User: What is the target?

Reply: It is a chitosanase from actinomycetes, an enzyme that cleaves chitosan. The sequence may cover just one domain.

User: Here is the target: MSQGKKDGVGALGQFIYFDALVMHGPGSDHASFGGIRATARKHASPPSEGGDETEWLNAVLDARVKVVREEAAHDDTSRVDTEQRTFLKARNLDLRTPLVWRTYGDRYEIS

And the starting nanobody: EVQLVESGGGLVQAGGFLRLSCELRGSPVSKYIMAWFRQAPGKEREFVAGMGKLTFYAEFVKGRFTISRDNAKSTVYLQMSSLKPEDTAIYFCARLPSLLYSSLEDGVDYWGRGTQVTVSS

This is the structural model for those sequences.
Amino acid sequence: MSQGKKDGVGALGQFIYFDALVMHGPGSDHASFGGIRATARKHASPPSEGGDETEWLNAVLDARVKVVREEAAHDDTSRVDTEQRTFLKARNLDLRTPLVWRTYGDRYEIS
Amino acid sequence: EVQLVESGGGLVQAGGFLRLSCELRGSPVSKYIMAWFRQAPGKEREFVAGMGKLTFYAEFVKGRFTISRDNAKSTVYLQMSSLKPEDTAIYFCARLPSLLYSSLEDGVDYWGRGTQVTVSS
Repeated sequence: MSQGKKDGVGALGQFIYFDALVMHGPGSDHASFGGIRATARKHASPPSEGGDETEWLNAVLDARVKVVREEAAHDDTSRVDTEQRTFLKARNLDLRTPLVWRTYGDRYEIS
Repeated sequence: EVQLVESGGGLVQAGGFLRLSCELRGSPVSKYIMAWFRQAPGKEREFVAGMGKLTFYAEFVKGRFTISRDNAKSTVYLQMSSLKPEDTAIYFCARLPSLLYSSLEDGVDYWGRGTQVTVSS
């Protein structure tokens, strides 16, 4: 079971996790996905633990932006803020339109 | 300026092997998602494989292709095995800053010119 399903996030959350895993890698060090998730848990709880999904995903994005800034790639920061926050503000948690997530999440194998 | 230069395409028999290479000039590969797409005649371009710190593949790959990179050479590879005639296409290297777009193709900021792969029966 993916970490996104374990945390109780919907399609957008699972996509946010997938992007973070691809960019930062699995693991528990500060700059990895596990480190990002641990930082987010200081400020919010995942839905599986009773937290609000939007608040949780914003905390994850905040933690990821912090790691990206440490690596000095400002363009990466603007994309995280612009794309994912736009979907969260619209509360498009299931990516109902467009249908891109289904192509991404259901059809790709992570190795 | 950023350029992507593919090589390694060619004619191969079904069941055969090819290794495609993509040199990224003007940028390190380690800070980006690098991907391979392909386009068969008369068809839409489709995602094949991608990598950042993890790799991910289109479902049709089914373990036949492996993406890898050599950060020192700023080069990404696609090792292709068990090739089928259906794999015949132009293969394009692509760079993505992130996956957070309406489609993978929309996230590409630089494309290569492509390299032809032809698989004969």

Where is the site?

Reply: It spans the target's helical residues from Phe15 to His24 and from Arg79 to Phe87, with nearby loops and strands including Trp101, Tyr104 and Tyr108. The nanobody starts out touching the target with all three CDR loops. Numbering is sequential along each chain, not an antibody scheme. Every structure and every effect on binding here comes from computation rather than experiment.

User: Taking the starting nanobody as the baseline, what happens with alanine 58 to glutamate and serine 102 to tryptophan?

Reply: Predicted binding is weaker. Binder Ala58, in CDR2, only grazes target Tyr108, and Ser102, in CDR3, has no consistent partner. The candidate cannot be placed reliably, so neither the added charge nor the added bulk can be singled out.

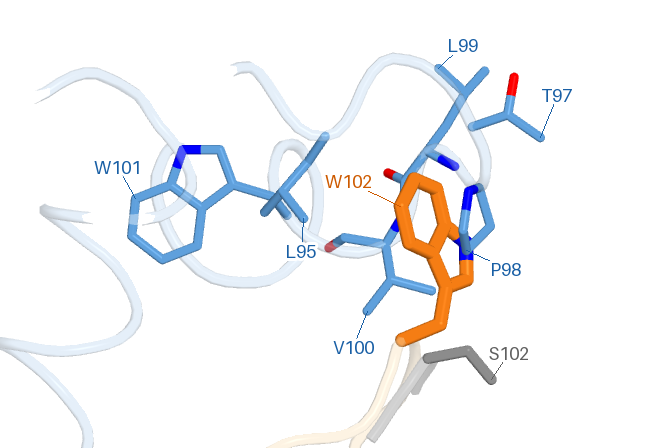
Serine 102 to tryptophan, overlaid on the baseline pose near target Leu99, Val100 and Trp101, with the old side chain gray, the new one orange and target residues blue. Only one of the repeated predictions is pictured each time, with dashes for its possible hydrogen bonds; only those that persist from model to model count as bonds in the text.

User: How about serine 98 to isoleucine, leucine 100 to tyrosine and tyrosine 101 to phenylalanine, all in CDR3?

Reply: Predicted binding is about the same, so the baseline stays. In a shifted pose, binder Ile98 settles against target Glu83 and Phe87, and Phe101 against target Phe15 and Leu95. Binder Tyr100, however, loses the leucine's close fit with target Phe15, Asp19 and Gln84. Gains and losses may cancel.

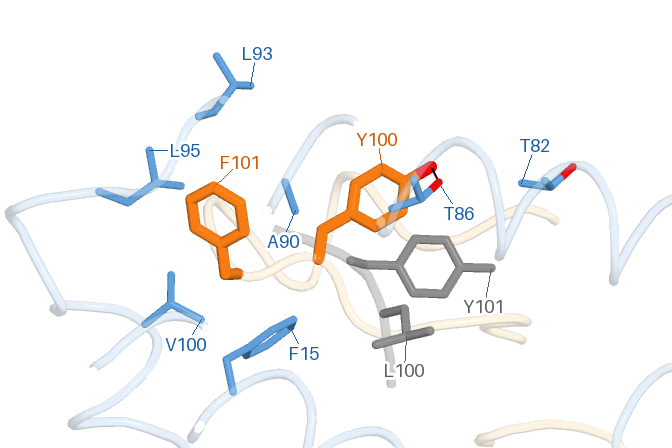
Leucine 100 to tyrosine and tyrosine 101 to phenylalanine, with target Phe15, Leu93 and Leu95.

User: And serine 98 to aspartate?

Reply: The complex is predicted to be about as stable, and the mutation is not kept. The serine just brushes target Asp19, and aspartate puts a like charge nearby. Any repulsion seems to matter little.

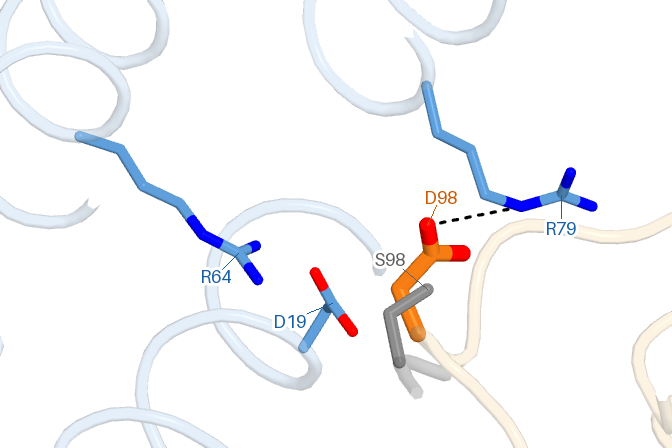
Serine 98 to aspartate, with target Asp19, Arg64 and Arg79.

User: What does tyrosine 101 to phenylalanine do alone?

Reply: It is predicted to stabilize the complex, and this becomes the baseline. The tyrosine hardly reaches target Phe15 and Glu83. Phenylalanine nestles among target Phe15, Phe87, Leu95 and Trp101, and its backbone hydrogen-bonds to Glu83. Dropping the hydroxyl probably suits these nonpolar neighbors. The pose shifts too: binder Ser102 gains a hydrogen bond to target Glu83, while binder Leu100 trades target Phe15 and Asp19 for Glu83.

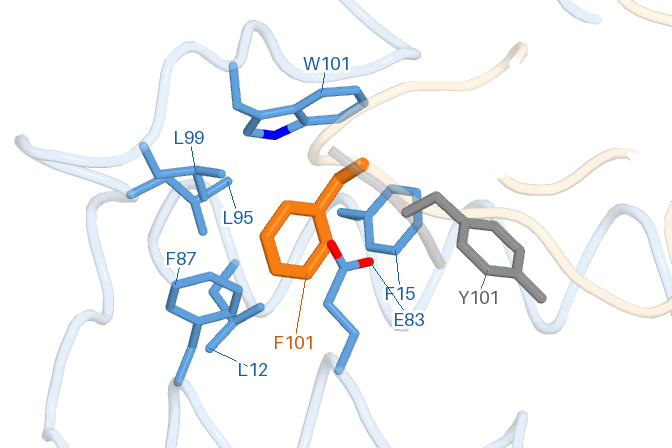
Tyrosine 101 to phenylalanine, with target Phe15, Phe87, Leu95 and Trp101.

User: What about phenylalanine 101 to lysine?

Reply: Predicted binding is weaker, so phenylalanine stays. No dependable pose emerges, but replacing a ring with a charged chain plausibly fits poorly among the target's oily side chains.

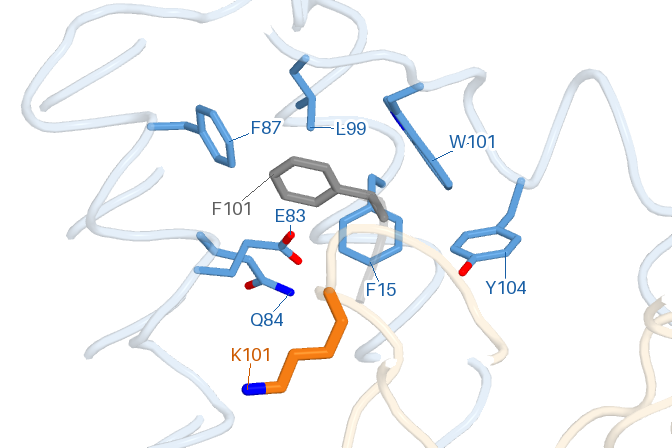
Phenylalanine 101 to lysine, overlaid on the baseline pose, with target Phe15, Glu83, Phe87 and Trp101.

User: Suppose we combine leucine 99 to valine, serine 102 to valine and leucine 104 to phenylalanine.

Reply: That is predicted to destabilize the complex greatly. In the baseline, binder Leu99 rests on target Phe15, Phe18 and Asp19, Ser102 hydrogen-bonds to target Glu83, and Leu104 lies against target Tyr104. The valines shorten one side chain and remove another's hydroxyl, but the candidate's placement is uncertain and the cause unresolved.

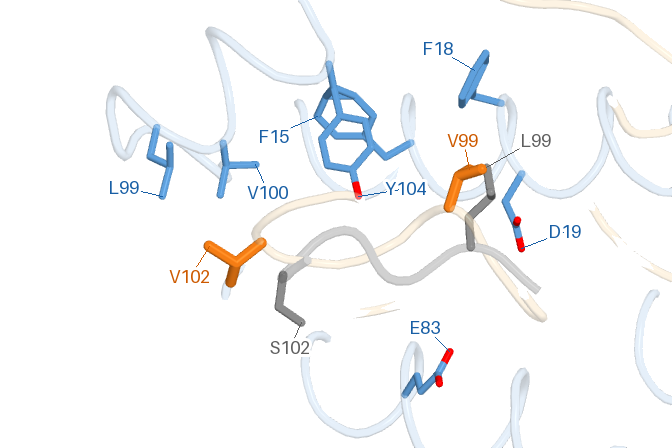
Leucine 99 to valine and serine 102 to valine, with target Phe15, Phe18, Asp19 and Glu83.

User: In CDR2, what about phenylalanine 56 to valine with tyrosine 57 to glutamate?

Reply: Predicted binding is weaker, with no trustworthy pose. Binder Phe56 covers target Phe18, Val22 and Tyr108, while Tyr57 skims the strand around target Glu109. Valine may cover too little, or glutamate may be repelled. The baseline is unchanged.

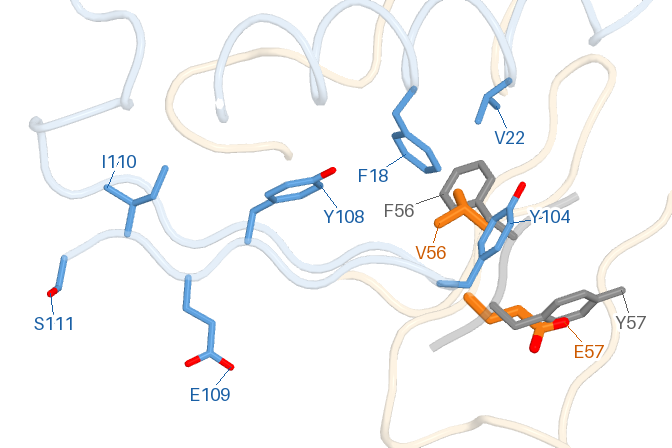
Phenylalanine 56 to valine and tyrosine 57 to glutamate, with target Phe18, Val22, Tyr108 and Glu109.

User: And lysine 31 to arginine, in CDR1?

Reply: Predicted binding hardly changes, so lysine stays. It leans on target His74, whereas arginine keeps the charge but only grazes target Met23, Glu71, Ala72 and Asp75.

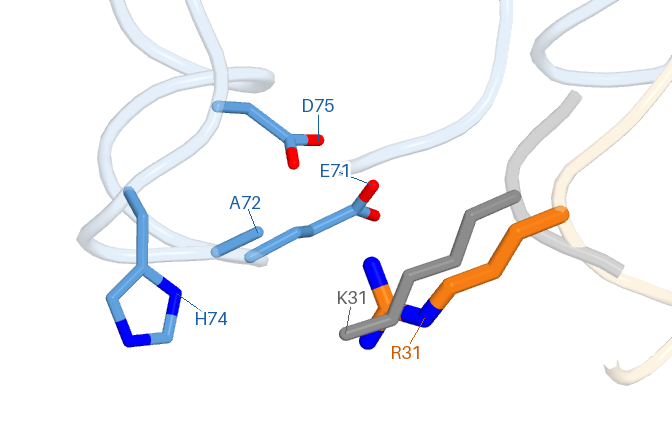
Lysine 31 to arginine, with target Glu71, Ala72, His74 and Asp75.

User: How does leucine 104 to isoleucine fare?

Reply: It leaves predicted stability about level and is not adopted. The similarly nonpolar isoleucine keeps target Tyr104 and adds Tyr108, while binder Pro97 loses target Asp76, perhaps an even trade.

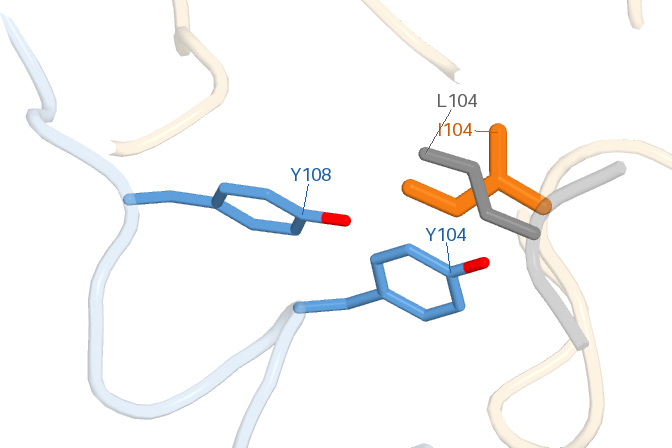
Leucine 104 to isoleucine, with target Tyr104 and Tyr108.

User: What about serine 102 to tyrosine with aspartate 109 to glutamine?

Reply: The pair is predicted to destabilize the complex. Binder Asp109, in CDR3, has only a glancing contact with target Arg79, and a bulky tyrosine might disrupt the serine's hydrogen bonds to target Glu83. Without a reliable pose, that remains a guess.

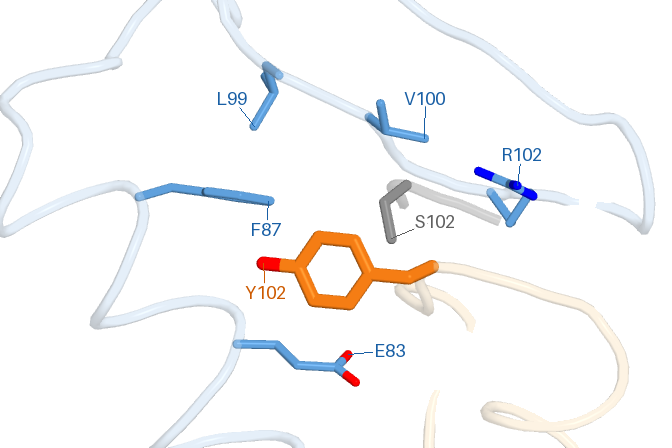
Serine 102 to tyrosine, with target Glu83, Phe87 and Arg102.

User: And serine 98 to proline, leucine 100 to valine and serine 102 to glutamine?

Reply: Predicted binding is weaker, and the baseline holds. Binder Ser98 is peripheral, but Leu100 and Ser102 both engage target Glu83, and the backbone of Leu100 hydrogen-bonds to target Tyr104. Proline could also constrain the loop. The modelled placement is too doubtful to separate these effects.

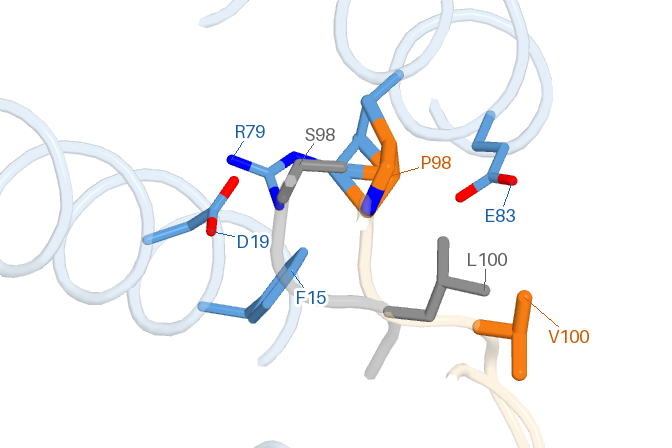
Leucine 100 to valine and serine 98 to proline, with target Phe15, Asp19, Arg79 and Glu83.

User: What does leucine 99 to histidine do?

Reply: Predicted binding is similar, so leucine remains. The more polar histidine leaves target Phe15, Phe18 and Asp19 to lie against Arg79 and hydrogen-bond to its backbone. As the pose shifts, binder Leu100 takes over the vacated surface, which may compensate.

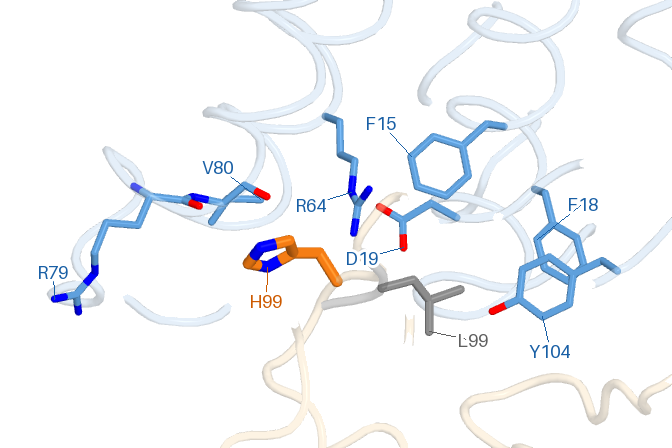
Leucine 99 to histidine, with target Phe15, Phe18, Asp19 and Arg79.

User: What about lysine 31 to arginine, glycine 52 to arginine and proline 97 to isoleucine?

Reply: Predicted binding is stronger, and all three enter the baseline. In CDR2, glycine scarcely meets target Val22, while Arg52 lies along target Val22 and Met23 and hydrogen-bonds to the Met23 backbone. The pose shifts, and binder positions 31 and 97 give up target His74, Asp76 and Arg79 without finding consistent partners. Arg52 is a plausible contributor, but it is not tested alone.

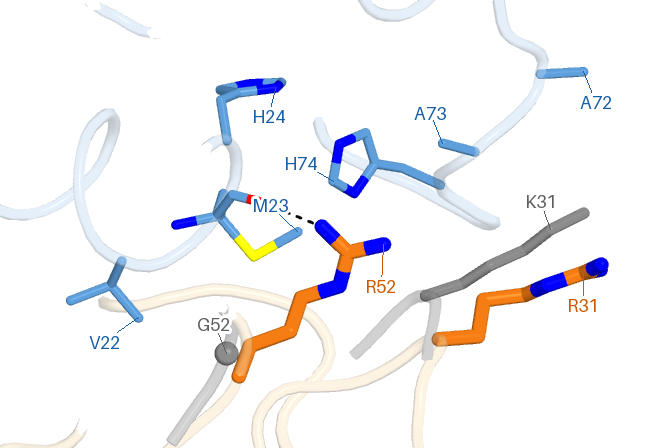
Glycine 52 to arginine and lysine 31 to arginine, with target Val22, Met23, His24 and His74.

User: And serine 98 to arginine?

Reply: There is no clear change in predicted binding, and serine stays. The pose shifts and the longer side chain turns a light touch on target Arg79 into packing, though their like charges might offset any benefit.

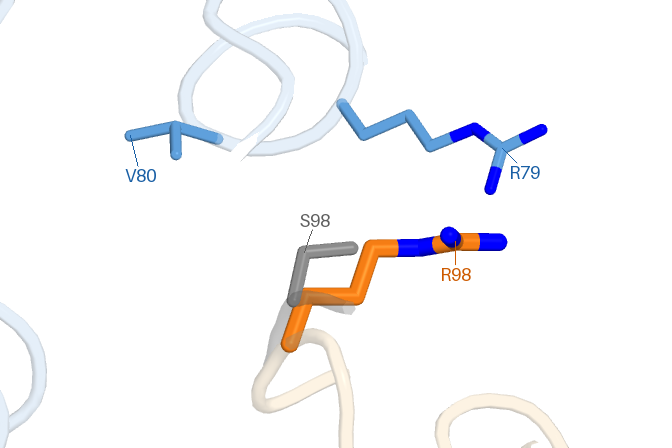
Serine 98 to arginine, with target Arg79 and Val80.

User: How about tyrosine 32 to tryptophan with leucine 54 to valine?

Reply: Predicted binding is much stronger, making this the baseline. In CDR1, the tyrosine has no regular contact, while tryptophan's larger ring rests on target Tyr104. In CDR2, Val54 keeps target Leu21 and Pro26 and exchanges Ile110 for Val22. The pose shifts, bringing binder Ile97 onto target Thr103 and Tyr104, and binder Phe101 onto target Tyr108. Better coverage of these aromatic residues may explain the gain, but neither mutation can take sole credit.

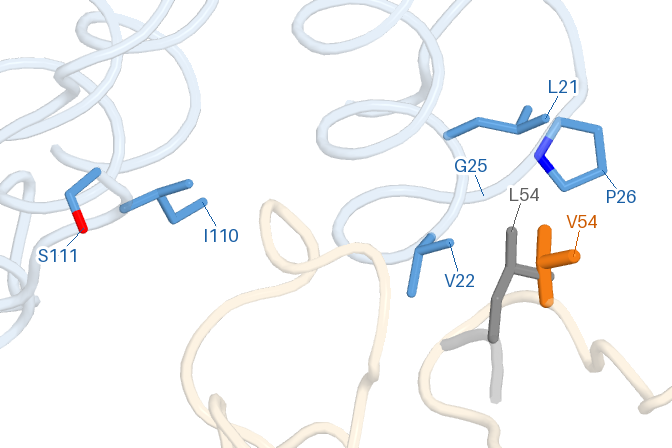
Leucine 54 to valine, with target Leu21, Val22, Pro26 and Ile110.

User: What about valine 54 to alanine?

Reply: It is predicted to stabilize the complex and joins the baseline. Alanine gives up packing against target Val22 and Pro26, keeps Leu21, and forms a backbone-to-backbone hydrogen bond with Val22. The smaller side chain probably lets the main chains approach more closely. Binder Leu99 also gains contact with target Asp19.

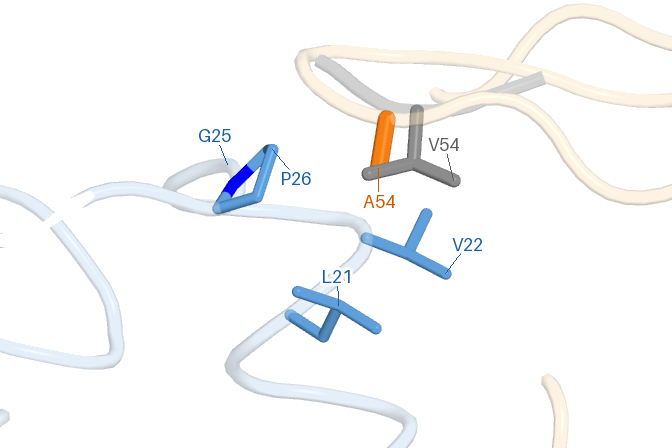
Valine 54 to alanine, with target Leu21, Val22, Gly25 and Pro26.

User: And arginine 52 to tyrosine with phenylalanine 101 to valine?

Reply: Predicted binding is far weaker, so neither is kept. Binder Tyr52 still contacts target Val22 and Met23 but lacks the arginine's hydrogen bond. Binder Phe101, by now seated against target Trp101, Tyr108 and Ile110, becomes a valine that merely brushes target Leu99 and Tyr104. The pose shifts, and binder Trp32 and Ala54 lose target Tyr104 and Leu21, respectively. Either mutation could be responsible.

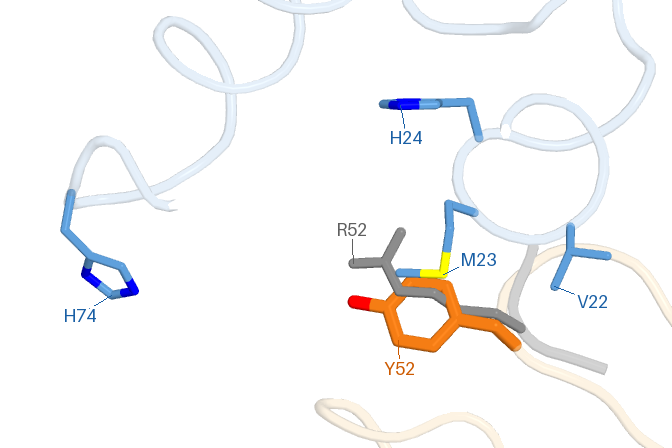
Arginine 52 to tyrosine, with target Val22, Met23, His24 and His74.

User: Which design is best overall?

Reply: The one carrying Arg31, Trp32, Arg52, Ala54, Ile97 and Phe101. Its predicted binding is much stronger than the starting nanobody's, and its interface is modelled with confidence.

Its sequence is: EVQLVESGGGLVQAGGFLRLSCELRGSPVSRWIMAWFRQAPGKEREFVAGMRKATFYAEFVKGRFTISRDNAKSTVYLQMSSLKPEDTAIYFCARLISLLFSSLEDGVDYWGRGTQVTVSS

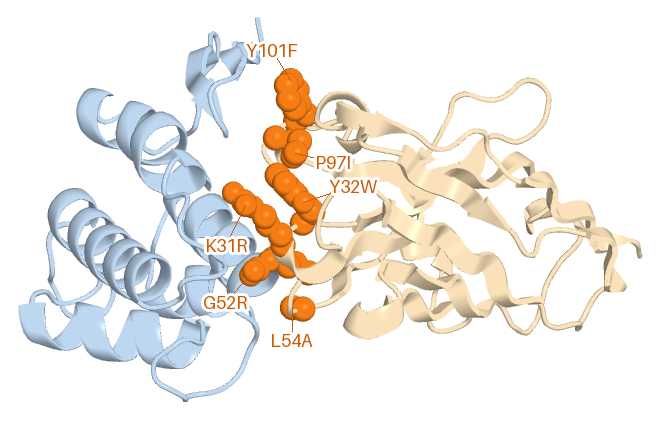
The final complex, with the target pale blue, the binder pale orange and side chains that differ from the start as orange spheres.

User: So what does this target want from a binder?

Reply: The predictions favor broad nonpolar packing secured by hydrogen bonds to the target's backbone. Around target Leu21 to His24, they favor a close-fitting CDR2: a small alanine at binder position 54, the backbones of Lys53 and Ala54 bonding to target Val22, and a long donor, Arg52, reaching the target Met23 backbone. Binder Ile33, Phe56 and Leu99 add hydrophobic cover over target Val22, the latter two also over Phe18.

The target's other aromatic residues suit sizable nonpolar partners. Binder Leu100 ends up against target Phe15, Phe87, Leu95 and Trp101, binder Phe101 against target Trp101, Tyr108 and Ile110, and binder Trp32 and Ile97 against target Tyr104. Single mutations support Phe101 and Ala54 most directly, while the swaps tried alone at binder positions 31, 98, 99 and 104 make little difference.

The predictions disfavor a hydroxyl or positive charge at binder position 101 and extra bulk at 54. They also suggest caution over shrinking binder Phe56 or Phe101 and replacing Arg52 or Ser102, although those mutations appear only in combinations.